# Substitutions in a minibinder against an Rhs element Vgr protein

A loop tryptophan marks this site on the target, a bacterial Rhs element Vgr protein. Around it lie several arginines, a short helical stretch and a loop carrying isoleucines. The binder is a 90-residue minibinder that meets this surface with its second and third helices. All structures and outcomes here are computed predictions, and none has been tested by experiment.

Target sequence: MLLPRTPDRRVRPLTPDEIALARLVFRDAIDYSTVRVHARPYLPFGLQPPHTAMAPNGNLYFPPACHQDDFAACGISDQMWFIHEMTHVWQFQLGYWVRTRGAIRIGLDYGYRLGVGRRLSDYNMEAQGNLLADYFALRFRDAPSRLYEPRYRHAPDALALFEAVLADFIDAPSDRRHLPKRRAARLSPDGPR

Starting binder sequence: MTVKEYKDAFIARNLGRFEKAMNDGASVETVKDLLFEIEDAADDWIVYLPRKKREDGSVTQEQIDEVADAFMYFLMGLNAQFMAYAKAKQ

Here is the predicted structure of the unmutated complex.
Amino acid sequence: MLLPRTPDRRVRPLTPDEIALARLVFRDAIDYSTVRVHARPYLPFGLQPPHTAMAPNGNLYFPPACHQDDFAACGISDQMWFIHEMTHVWQFQLGYWVRTRGAIRIGLDYGYRLGVGRRLSDYNMEAQGNLLADYFALRFRDAPSRLYEPRYRHAPDALALFEAVLADFIDAPSDRRHLPKRRAARLSPDGPR
Amino acid sequence: MTVKEYKDAFIARNLGRFEKAMNDGASVETVKDLLFEIEDAADDWIVYLPRKKREDGSVTQEQIDEVADAFMYFLMGLNAQFMAYAKAKQ
């Protein structure tokens, strides 16, 4: 019996097809060569449920129950999930502290509503992930029934709304101004330390 | 002060502020505003630590990751305490 010396077997780079999938949305705004996919939770002691992914530090952590050898070879639900998690990689590489900003769950609803004059930065970090995954499903998979956001599943002009909200992102996806705006915070009399 | 000392002082001070607000019976909205204030204060380290690494090399990437994890666990704890506080005040 071989000793368990396989932590590296549970870590892999993105596959070429996963890179191609993410490039549909993020193009060159992600340095894909640095991204590692771990077949384990990030959080210890069962703090990360077995069907929950995390992308806290520019890498992906899928516990064994939901890890895939190639998300691009999976069905559209797994491809959309992969795009959602790659949104957190994109946020991280632009300098957003994903793991700390994701620690407080208040105001991180996944649901979103598109609107005239809205930009990607108007949406919280989780809504950005679902918004971009839904954009992927509409634009590149012609799969409106699969959208995370139910209000757009049967809206025949929905893609135009997505493209209007995403116009600046589509033009320049590496621009830090797309990162989520800070939540309303009061200035402390003592300031940050 | 070292990065660790700053980190530990930040956590201790803001835990104390958070616990005091709850012990004083502040409204759920007031405690929530404080939680977001602490989150934003932690976020200011995003600019400080990477800049300090670039400018003088006294801060390593390992230290940055250590602070990020420590702040993550700290904020997770505050989030859990807030949820319990809000439920108790229903």

Each variant is made from, and compared with, the best design so far, called the parent.

(1) Variant A68→D gives a large loss in predicted affinity. In the parent, this helix 3 alanine rests against target W97 and R99. The aspartate stays against W97, hydrogen-bonds to it and forms a salt bridge with R99, while new contacts appear at target P192 and R193. However, binder D65 loses its own bridge to R99, binder D69 loses its hydrogen bond to target Y42, and binder M72 leaves that ring. The added carboxylate probably competes for an arginine that is already well paired.

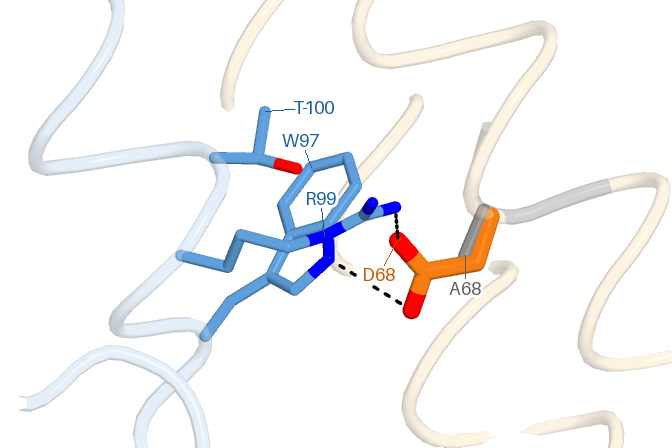
A68→D beside target W97, R99 and T100 (blue), with the old side chain in gray, the new one in orange and the old binder laid onto the new pose. The close-ups each come from a single predicted structure, whose polar contacts are dashed; the description keeps to bonds found in a majority of the models.

(2) The M76→F variant's predicted affinity for the target decreases sharply. The helix 3 methionine touches target A103, and the phenylalanine keeps that contact while also reaching target L43. The contacts do not explain the drop, though a rigid ring may fit here less easily than a flexible chain.

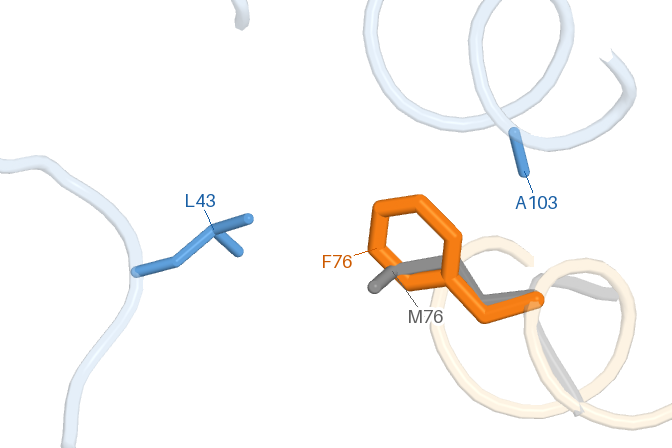
M76→F with target L43 and A103.

(3) If R17→K were made, binding would be expected to stay about the same. The position lies on helix 1, and neither side chain keeps up a contact with the target, which fits the neutral result. The substitution is not carried forward.

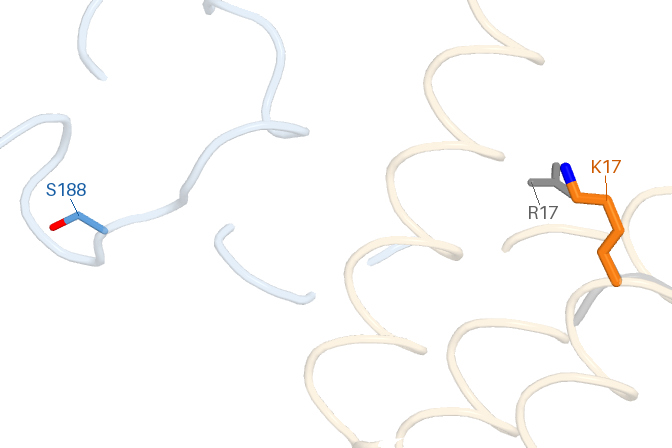
R17→K, with target S188 shown.

(4) The D69→G variant is predicted to bind far less strongly than the parent. From helix 3, the aspartate hydrogen-bonds to target Y42 and pairs with target R99. With glycine, the binder cannot be placed reliably on the target, so there are no new contacts to examine. Losing the side chain removes the basis for those polar links, and glycine may also loosen the helix.

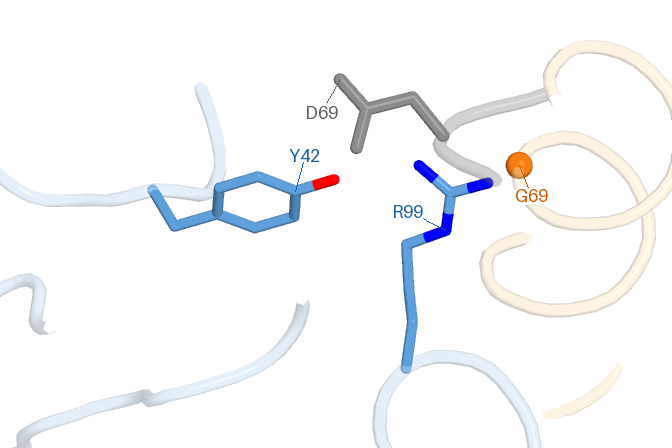
D69→G with target Y42 and R99.

(5) Variant F36→V brings a large loss in modelled affinity. The helix 2 phenylalanine lies against target I106 and R183. Valine reaches neither and touches target R186 instead, while binder E39 loses its salt bridge to R183. A broad ring seems suited to spanning the isoleucine and the arginine, a gap that a short, branched side chain is unlikely to fill.

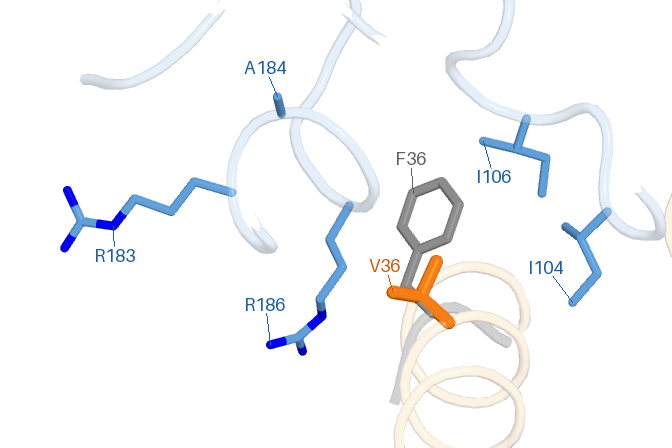
F36→V among target I104, I106, R183, A184 and R186.

(6) The N79→W variant's computed affinity falls steeply. The helix 3 asparagine sits against target I104 and hydrogen-bonds to the backbone of target R105. The variant yields no trustworthy arrangement of the complex. A plausible reading is that this close approach to the target's loop suits a compact amide and leaves little room for an indole.

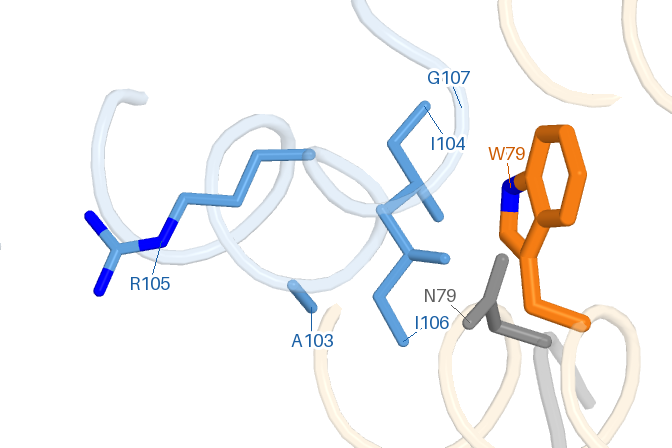
N79→W beside the target stretch from A103 to G107.

(7) If D69→E were made, binding would be expected to suffer badly. Glutamate retains the charge with which aspartate engages target Y42 and R99, yet the prediction again settles on no dependable binding mode. Charge alone is apparently insufficient, and the extra methylene may carry the carboxylate out of position.

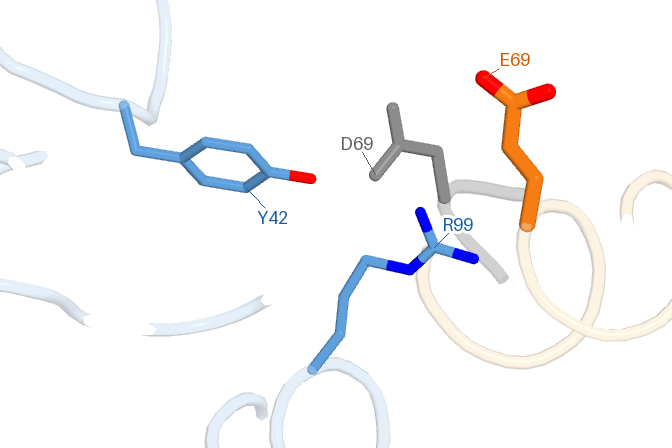
D69→E with target Y42 and R99.

(8) The D40→P variant is modelled as binding less strongly than the parent. The helix 2 aspartate forms a salt bridge with target R101 and leans on target R182. Proline makes no lasting contact with the target, although binder F36 picks up target I104. The cost probably reflects the missing charge pair, the strain that proline places on a helix, or both.

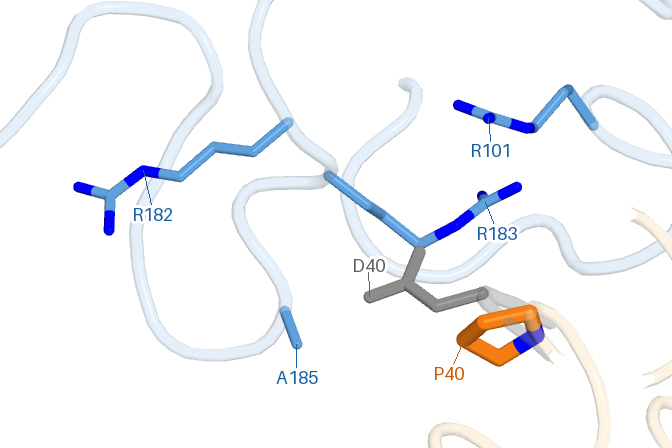
D40→P near target R101, R182, R183 and A185.

(9) Variant E39→Q gives a large gain in predicted affinity. The helix 2 glutamate lies against target R101 and I104 and forms salt bridges with R101 and R183. Glutamine gives up the bridges, keeps the packing and hydrogen-bonds to the backbone of target T100 and R101. Nearby, binder F36 gains target I104, and binder D43 gains contact with target W97 and a hydrogen bond to T100. Unlike a carboxylate, an amide can donate hydrogen bonds to main-chain carbonyls, which may seat helix 2 more snugly. This variant becomes the parent.

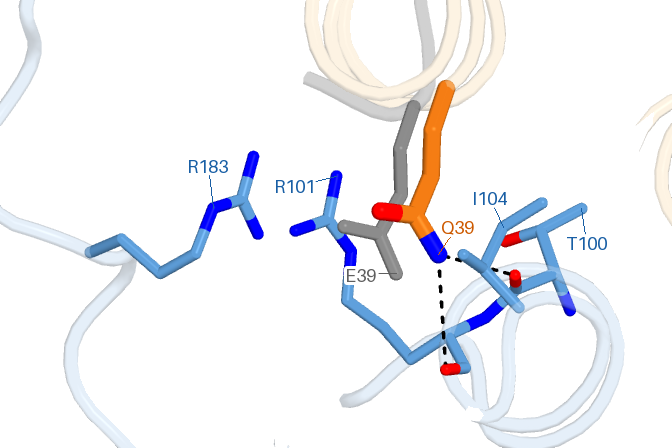
E39→Q with target T100, R101, I104 and R183.

(10) The M72→Q variant's predicted affinity decreases greatly. The helix 3 methionine nestles among target Y42, L43 and R99, whereas glutamine keeps only R99. Packing is also lost between binder D43 and target W97, and between binder D69 and target Y42. Since the side chains are similar in length, the likely problem is a polar amide in a patch that favors a nonpolar partner.

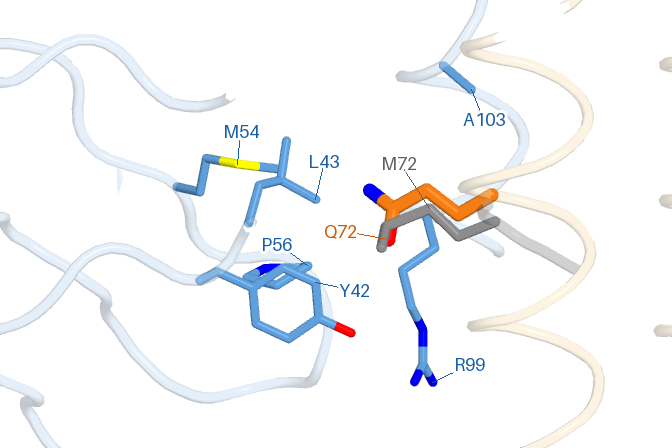
M72→Q among target Y42, L43, M54, P56, R99 and A103.

(11) If I46→L were made, predicted binding would be essentially untouched. Both isomers meet target W97 from helix 2, and leucine adds a backbone hydrogen bond to it and a contact with target T100. In exchange, binder D43 loses its hold on W97 and T100, and binder D69 no longer lies against target Y42. These changes appear to cancel, and the parent keeps isoleucine.

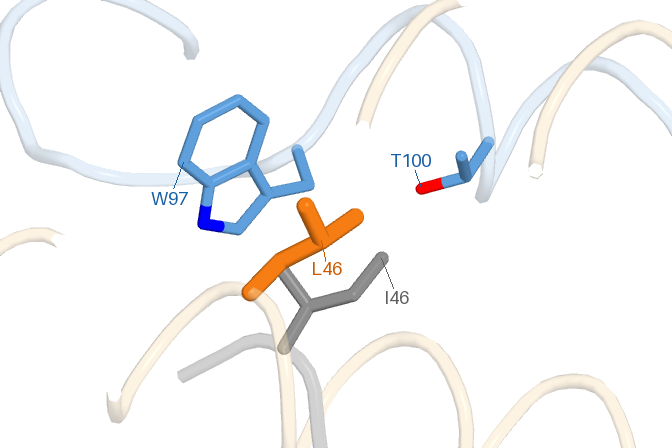
I46→L with target W97 and T100.

(12) The Q39→D variant is predicted to bind much less strongly than the parent. Aspartate restores the salt bridges to target R101 and R183, touches I104 and has a backbone hydrogen bond with R101, but the glutamine's bond to the T100 main chain is gone. Binder K32 leaves target I106, binder D40 loses its bridge to target R182, and target W97 loses binder D43 while gaining binder W45. Both acids thus fare far worse here than glutamine, suggesting that a neutral amide reaching the target's backbone is worth more than charge pairing.

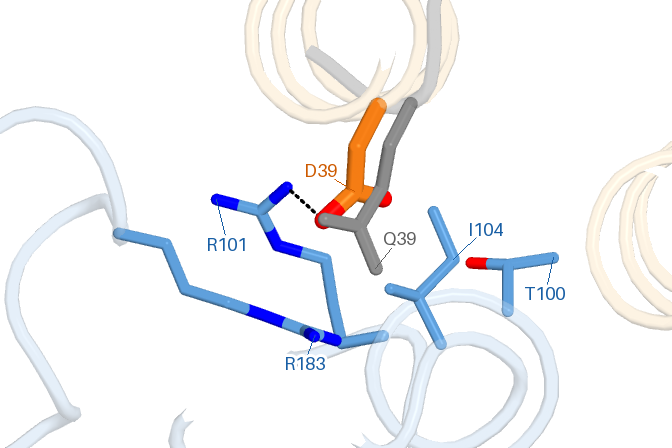
Q39→D with target T100, R101, I104 and R183.

(13) Variant D69→Y shows a loss in predicted affinity. Tyrosine rests against target Y42 but lacks the aspartate's hydrogen bond to it and the salt bridge to target R99. Contacts appear elsewhere with target L47, R183 and P192, while binder Q39 loses its bond to the R101 backbone and binder D40 parts from R182. Together with the glycine and glutamate results, this suggests that position 69 needs both the charge and the short reach of aspartate.

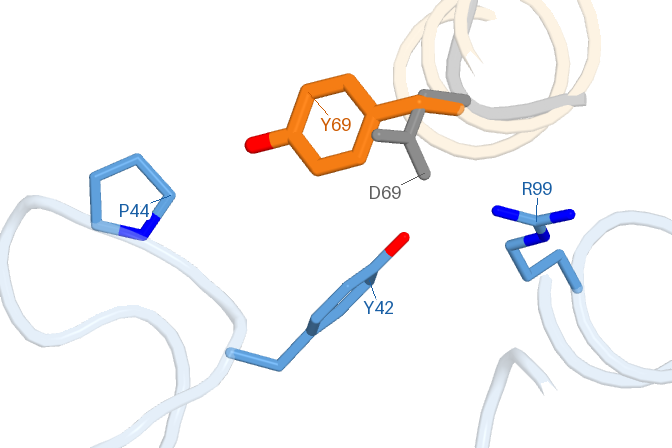
D69→Y with target Y42, P44 and R99.

(14) The P50→V variant's predicted affinity for the target increases. Proline and valine both touch target W97 from helix 2. Elsewhere, binder I64 slips off W97 and binder D69 stops packing against target Y42, so the contacts do not account for the gain. Valine may allow a more regular helix by restoring the backbone NH that proline lacks. This variant becomes the parent.

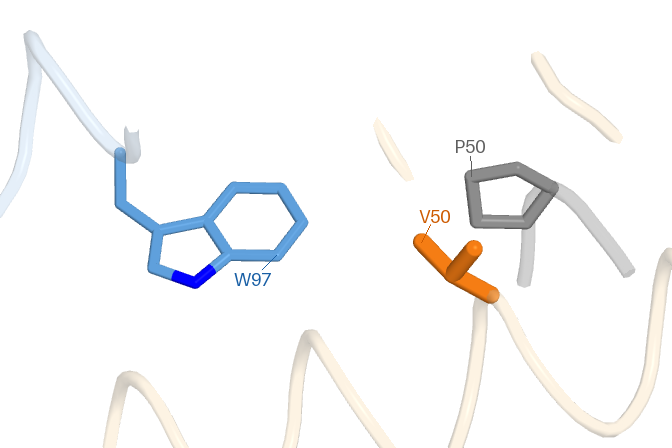
P50→V beside target W97.

(15) If D43→Y were made, binding would be expected to be severely compromised. The helix 2 aspartate touches target W97, hydrogen-bonds to T100 and forms a salt bridge with R101. Tyrosine lies against W97, R101 and R182 without those polar links, and the binder shifts on the target. Binder D40 gains a bridge to target R186 but no longer leans on R182, while binder F36 and V47 lose target I104 and W97, respectively. The ring seems too bulky for a spot suited to a small acid, and the parent is retained.

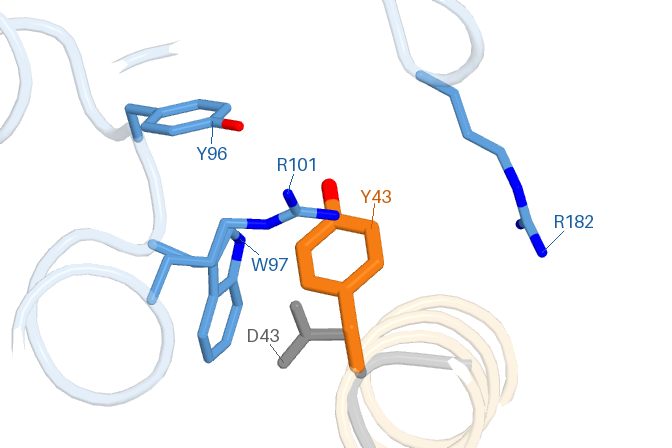
D43→Y with target Y96, W97, R101 and R182, the old binder laid onto the new pose.

The best design overall is E39→Q + P50→V. Its interface is modelled with confidence, and its predicted binding is far better than that of the starting binder.

Final binder sequence: MTVKEYKDAFIARNLGRFEKAMNDGASVETVKDLLFEIQDAADDWIVYLVRKKREDGSVTQEQIDEVADAFMYFLMGLNAQFMAYAKAKQ

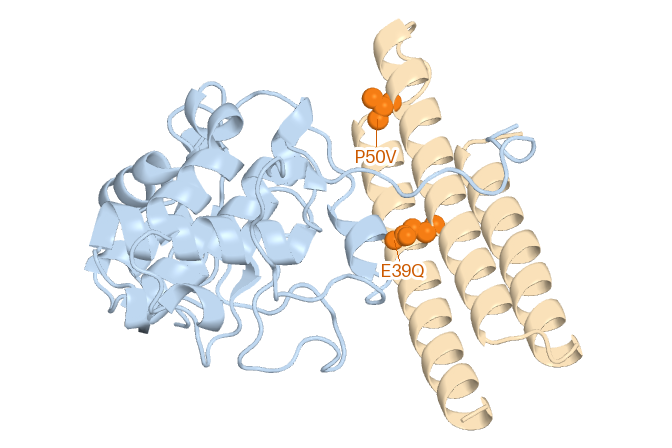
The whole final complex, with the target in pale blue, the binder in pale orange and the side chains of E39→Q + P50→V as orange spheres.

Against this target, the predictions favor short acids placed precisely on the arginines: binder D40 and D43 at target R101, and binder D69 at target R99 and Y42. Where the binder meets the target's backbone, they favor neutral amides, with Q39 at target T100 and R101 and N79 at target R105. Nonpolar packing is best served by an aromatic ring at binder position 36, against target I104, I106 and R183, and by methionines at 72 and 76, near target L43. Along the face that meets target W97, they favor valine over proline at binder position 50 and accept either isoleucine or leucine at 46.

The predictions discourage acids at binder positions 39 and 68, even though these form salt bridges. They also argue against aromatic rings at 43, 69, 76 and 79, proline at 40, a short side chain at 36, a polar one at 72, and either lengthening or removing the side chain of D69.